# A minibinder along the strand edge of a gp53-like tail fiber domain

The binder covers a C-terminal strand of its target, the sheet face beside it and the surrounding loops. The target is a putative tail fiber protein from Enterobacteriaceae with a gp53-like C-terminal domain. Our 88-residue minibinder pairs a strand with the target's and lays helices and loops across the adjoining surface. All structures and binding outcomes here are computed, not measured.

Target sequence: MTLTPVGNFNAQVLGGVTYYTHYYRVNFPRQFPNAQIATLATLASYSFSTQASMAGKSLATHRDTDSGTDVSRTRFTVAYTTPNLGETPTLHFEAIGY

Starting binder: MSLRERVLRAMNEAGDPDPQFLPLGDDGDAAAAIPQRDDLETPAQRRARFRRWMRAAARAPGAPSVVAFYYDSDAGSDEIQEMEVRLQ

Predicted structure:
């Protein structure tokens, strides 16, 4: 799927390594009629041959607000941290609502 | 108890609590690092767990039809899947 970049990345140096946090918007194909109940997102890594390929990478999810407006019926945002600038995550997500 | 809380309770009682659903907060949650999974679920396992949660959500007292979006880049599809479970 195509991930929509949101804003600029942030960079942080930890232990001599630069880590980049990238933000991507994930739009649902349509909005929940009433509300999003929960969203889980993870890095999909079933085909990884070693744990080293996951080293220094992390993913977090945010409930999307737009200037204080709750837009969680239509989308969510992932924060992807990696030592590789510009890398997009290999994503799995599940979103449930009503 | 809100409908959302009833649905979350039903899902947790279905006996698949790990990771427990971390519902999006009303005020937006701060970013948190998600540790790498150490059990590397297959795409089929992820989908089966998700279907169990969908069925549990649909059994919540007073729940309307539940809608879900599912995506797994390991499953070979580039499309977000849509699912619906109707009240019985």
């Amino acid at each position: 799927m195509t991930l929509t970049p949101v804003g600029n990345f942030n960079a942080q140096v930890l232990g001599g390594v630069t880590y980049y946090t990238h933000y991507y918007r994930v739009n649902f194909p349509r909005q929940f009629p009433n509300a999003q109940i929960a969203t889980l997102a993870t890095l999909a890594s079933y085909s990884f041959s070693t744990q080293a390929s996951m080293a220094g990478k992390s993913l977090a999810t945010h409930r999307d607000t737009d200037s204080g407006t709750d837009v969680s019926r239509t989308r969510f945002t992932v924060a992807y941290t990696t030592p590789n600038l510009g890398e997009t995550p290999t994503l799995h997500f599940e979103a449930i609502g009503y | 108890m809100s409908l959302r809380e009833r649905v979350l309770r039903a899902m947790n009682e279905a006996g698949d609590p790990d990771p427990q659903f971390l519902p999006l907060g009303d005020d937006g949650d701060a970013a948190a690092a998600i540790p790498q999974r150490d059990d590397l679920e297959t795409p089929a396992q992820r989908r089966a767990r998700f279907r169990r949660w969908m069925r549990a959500a649909a059994r919540a007292p007073g729940a309307p039809s539940v809608v879900a979006f599912y995506y797994d880049s390991d499953a070979g599809s580039d499309e977000i899947q849509e699912m619906e479970v109707r009240l019985q």

Each variant is compared with the parent sequence, meaning the best design so far. Target residues are always labelled as such, and all others belong to the binder.

## The pairing strand and first helix

F69Y adds a hydroxyl to a strand residue that rests against target F28, P29, R30 and F32 and pairs its backbone with target A95. The predicted binding outlook is neutral, so the parent stays. Tyrosine keeps everything except the contact with target R30, suggesting that the shared ring does most of the work.

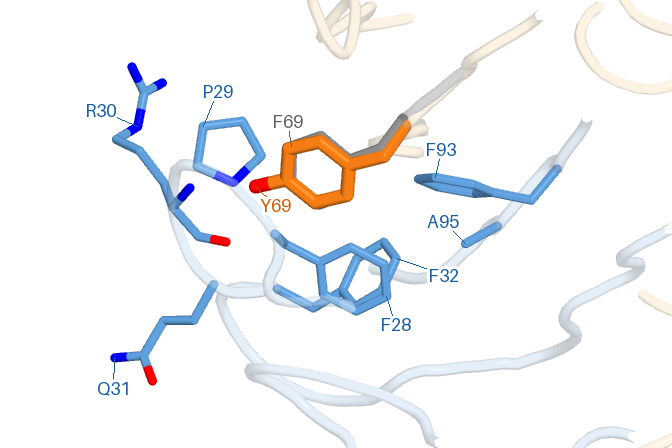
F69Y beside target F28, P29, R30 and F32, with the old side chain gray, the new one orange and target residues blue. Here and below, any dashes link polar atoms that lie close in one sampled model; the text goes by what most predictions agree on, which may be fewer bonds.

R4I+A32V changes a first-helix arginine, which lies against target I37 and hydrogen-bonds to its backbone, and a loop alanine with no lasting contact. Against the parent sequence, this variant loses heavily on predicted affinity. It cannot be placed reliably on the target. Isoleucine's side chain cannot supply arginine's hydrogen bond, which may matter, but either substitution could be responsible.

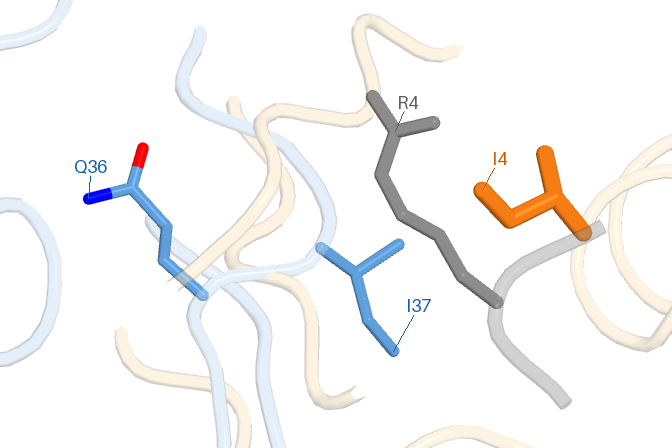
R4I near target Q36 and I37, with the variant laid onto the parent's pose.

V67I enlarges a strand residue that touches target R30 and F32 and pairs with target G97. Once it is made, the binder is expected to grip more loosely than its parent. Isoleucine keeps those contacts and reaches target P33. Elsewhere, R46 gains a hydrogen bond to target T42 while R49 loses its salt bridge to target E94, so the extra bulk may disturb how the second helix sits.

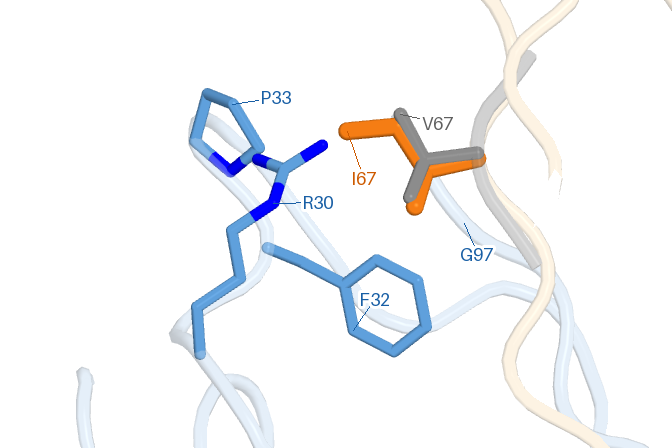
V67I among target R30, F32, P33 and G97.

## The flanking loops and the patch around target P29

L24G removes a loop side chain that leans on target Q36 and R63, at a position whose backbone also bonds to that arginine. The modelled effect on binding is about neutral, and the parent is kept. Glycine makes no persistent contact and S73 loses a hydrogen bond to target L91, but D27 gains a salt bridge to target R63, which may compensate.

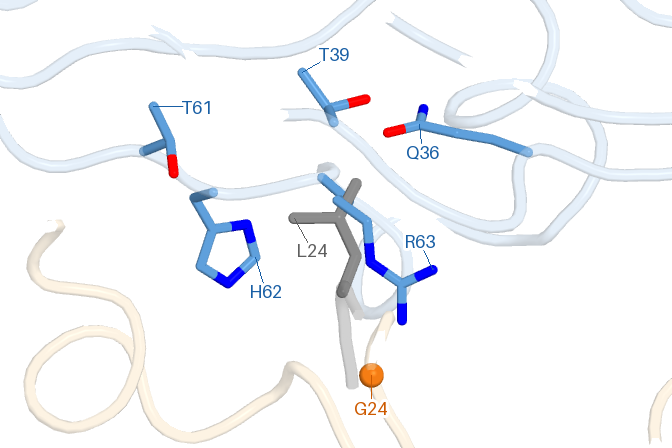
L24G with target Q36, H62 and R63.

F21Y puts a hydroxyl on a loop ring lying over target A38 and L40. Against the parent sequence, it loses on computed affinity. The tyrosine no longer settles on the target, and M11 leaves target I96. A polar tip is probably unwelcome on this nonpolar patch.

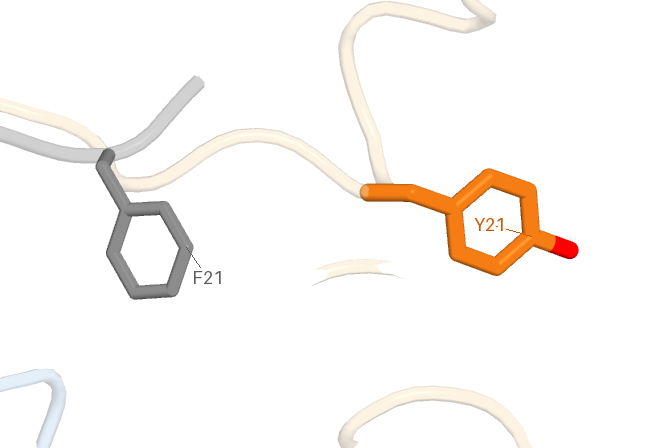
F21Y with the old binder laid onto the new pose and no target residue near enough to draw.

I80L moves the branch point of a loop side chain nestled against target M1, P29 and F93. With this change, the predicted grip loosens. No dependable pose emerges, so I can only infer that shape matters here as well as hydrophobicity.

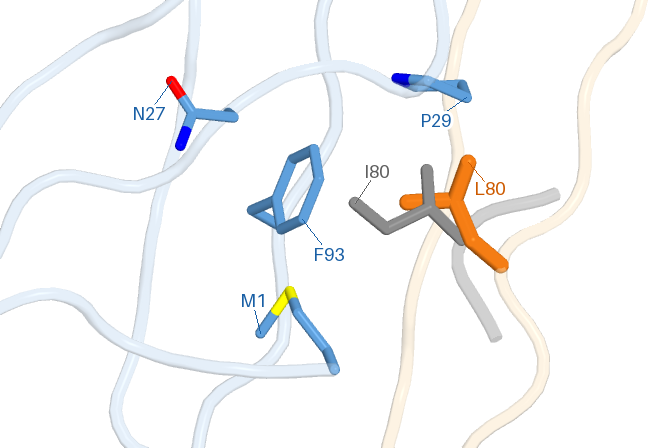
I80L near target M1, P29 and F93.

F69L replaces the ring that sits against target F28, P29, R30 and F32 with a smaller aliphatic group. The computed binding outlook is negative, and the binder's placement becomes uncertain. Since tyrosine is tolerated, this patch seems to prefer a broad aromatic surface.

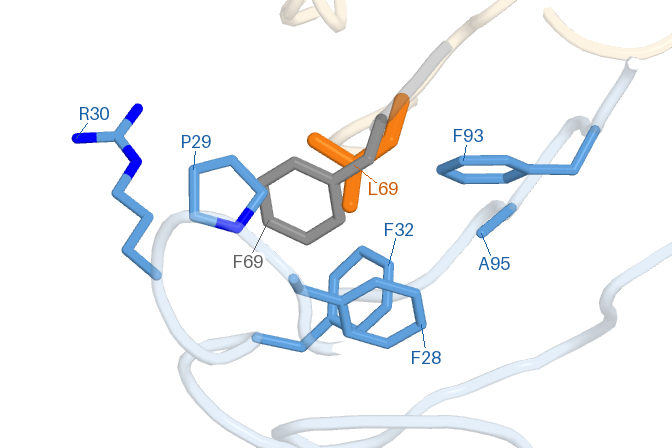
F69L beside target F28, P29, R30 and F32.

## The loop after the pairing strand

A32L+D74E enlarges an alanine without a regular target partner and lengthens an aspartate that touches target A44 and hydrogen-bonds to the backbone of target S45 and Y46. The pair falls behind the parent sequence on predicted affinity, and there is no trustworthy pose to inspect. Glutamate may overreach those backbone groups, though its effect cannot be separated from the leucine's.

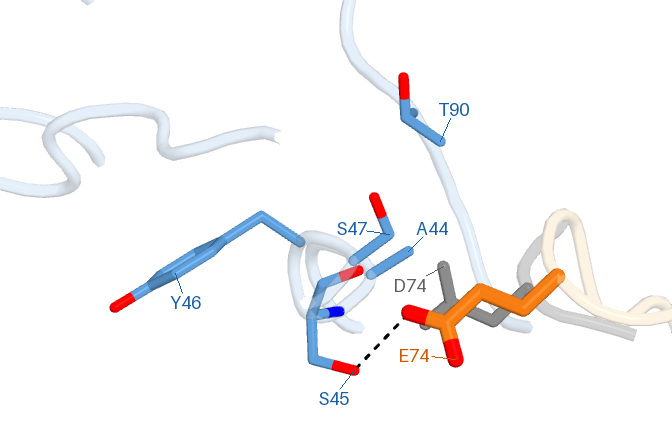
D74E near target A44, S45 and Y46.

S73T adds a methyl to a serine that hydrogen-bonds to target L91 through both backbone and side chain. Once it is made, the binder is predicted to hold less tightly. Threonine touches target A44 instead, and Y71 also loses its contact with target L91. Branching so near the backbone may fit this turn poorly.

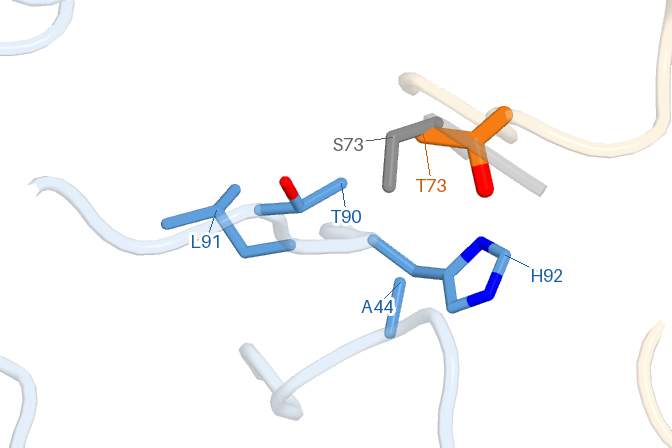
S73T with target A44, L91 and H92.

S73A instead removes the hydroxyl that bonds to target L91. The predicted binding outlook is positive, and this variant becomes the parent sequence. The binder shifts: A73 makes a backbone hydrogen bond to target H92, R46 packs and forms a salt bridge with target E94, and R49 reaches target L40, although Y71 leaves target L91. Taken with threonine, this suggests that a small side chain lets the binder settle more favorably.

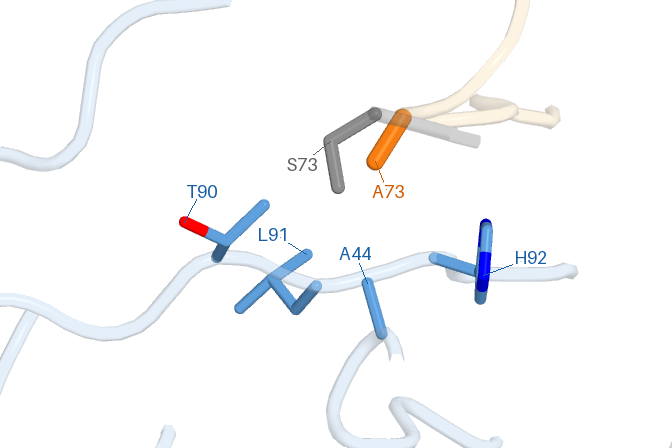
S73A with target A44, L91 and H92.

## The sheet face and its margins

L3V+E41D shortens both a first-helix leucine touching target Y98 and a loop glutamate grazing target L40 and T42. Against the parent sequence, now carrying S73A, it loses on modelled affinity. Valine still meets target Y98, while aspartate has no stable partner. The pose shifts, adding some contacts but pulling R46 from target E94 and R49 from target L40. Those losses may explain the result, but cannot be assigned to either substitution.

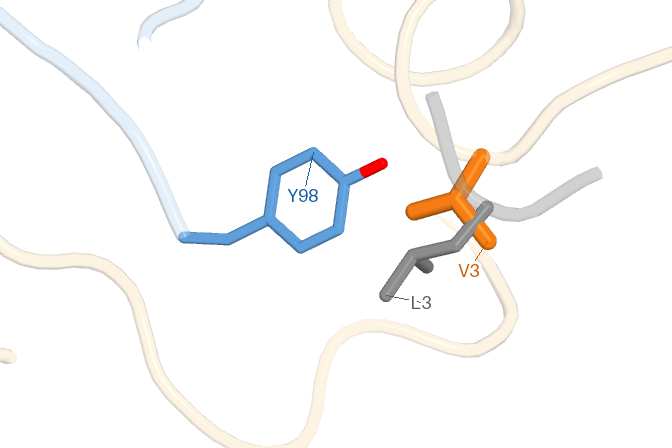
L3V beside target Y98.

Y71E puts an acid in place of a strand tyrosine that covers target M1 and F93 and pairs with the latter's backbone. With it, the binder is expected to grip far more loosely. No convincing bound arrangement is found. Stripping away the ring and setting a charge against nonpolar groups probably undermines the strand pairing.

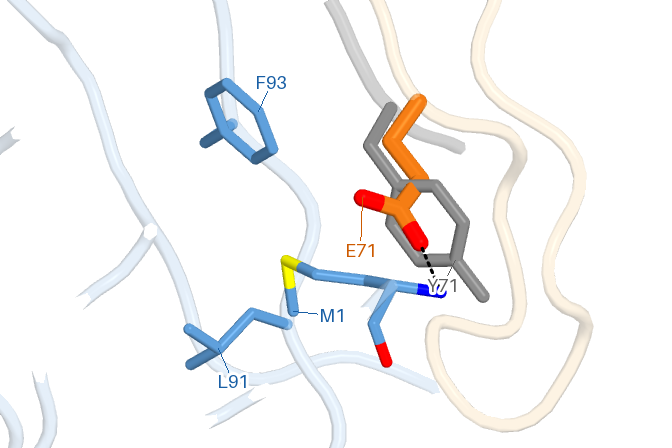
Y71E near target M1, L91 and F93.

P19I replaces a loop proline that has no consistent target contact in the current parent. The computed outlook for binding is positive, and P19I is carried forward. Isoleucine only brushes target L40, but the pose moves and I34 now packs there, while R49 releases target L40 and E94. The benefit may come from a rearranged loop giving that leucine more hydrophobic cover.

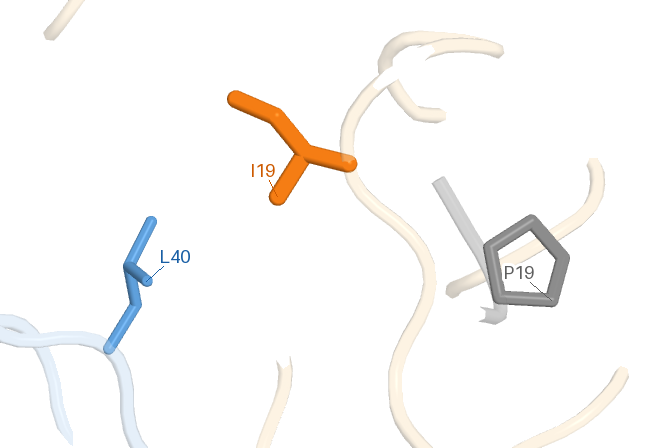
P19I near target L40, with the old binder laid onto the new pose.

## The second helix and the loop facing target R63

R46K keeps the charge of a second-helix arginine that lies against target H92 and E94, hydrogen-bonding to the former and salt-bridging to the latter. The variant trails the parent sequence in predicted affinity. Lysine retains only the packing against target H92, and A73 loses its bond to that histidine. Arginine's broad guanidinium group apparently bridges these neighbors in a way lysine cannot.

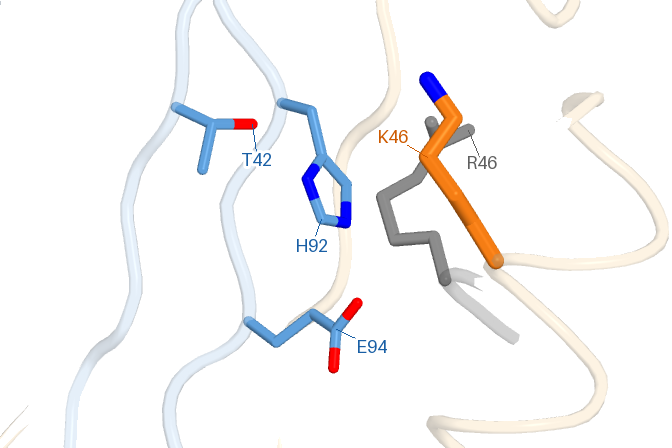
R46K with target T42, H92 and E94.

L24Q makes a polar residue of the loop leucine, which now rests on target R63 and T65. Once it is made, the modelled grip weakens. Glutamine finds no lasting contact, and R46 parts from target E94. Glycine is tolerated here in an earlier parent, so lost leucine packing alone is an incomplete explanation; the changed pose or the broken salt bridge may matter.

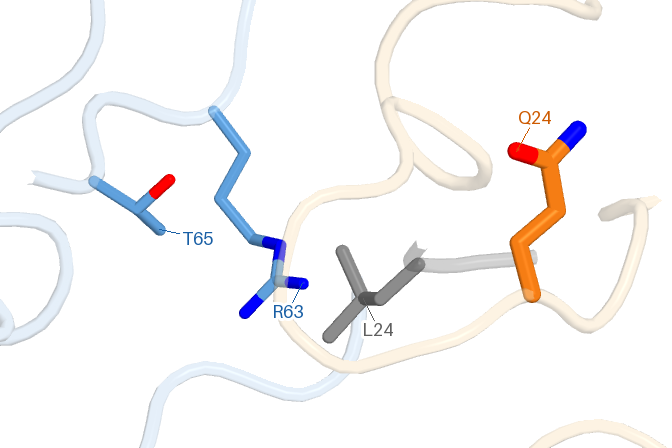
L24Q beside target R63 and T65.

F50L+P61L changes two second-helix residues, a phenylalanine against target E94 and I96 and a proline without a settled contact. The predicted binding outlook is positive, and both substitutions are kept. L50 preserves the ring's partners, L61 reaches target Y98, and A68 meets target I96, while the first helix gives up some packing on target I37 and Y98. The added hydrophobic contact from L61 is a plausible contributor, but neither substitution is tested alone.

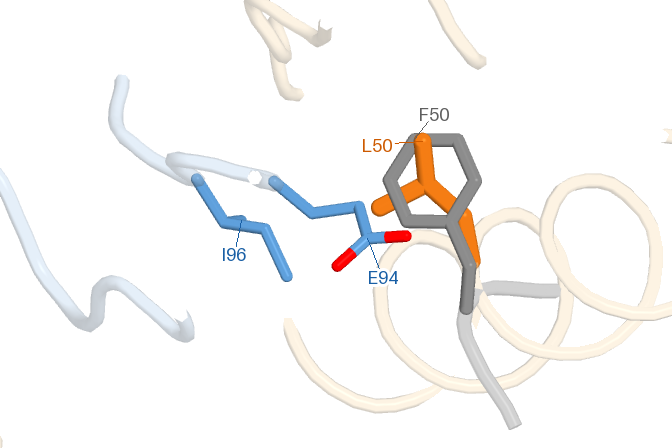
F50L against target E94 and I96.

## The whole interface

The best design is S73A+P19I+F50L+P61L. Its predicted binding is far better than the starting binder's, and its interface is modelled with confidence.

Final binder: MSLRERVLRAMNEAGDPDIQFLPLGDDGDAAAAIPQRDDLETPAQRRARLRRWMRAAARALGAPSVVAFYYDADAGSDEIQEMEVRLQ

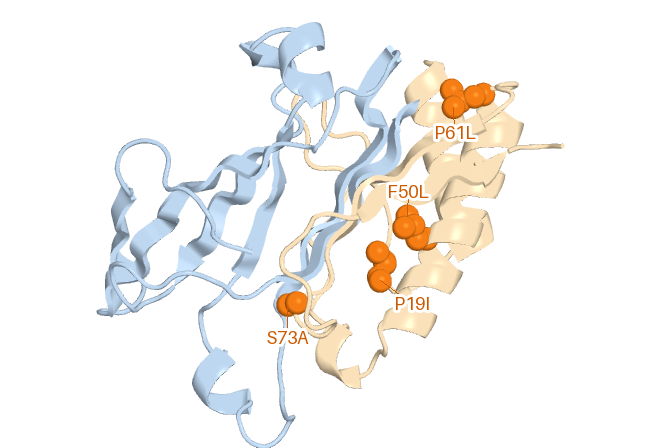
The final complex, with the target pale blue, the binder pale orange and side chains that differ from the start as orange spheres.

The predictions favor a binder strand paired with target F93, A95 and G97, carrying valine at 67 and aromatic rings at 69 and 71. Isoleucine suits position 80, beside target M1, P29 and F93, and a small alanine suits the turn at 73. Across the sheet, they favor nonpolar side chains at 19 and 21 over target L40, and the leucine pair at 50 and 61 against target I96 and Y98. Arginine is preferred at 46, beside target H92, although in the final model R47 supplies the salt bridge to target E94.

The changes to avoid are an acid at 71, leucine at 69 or 80, extra bulk at 67 or 73, and a polar tip at 21 or 24. R4 and D74 are also safest left alone, though the evidence for each comes only from paired substitutions.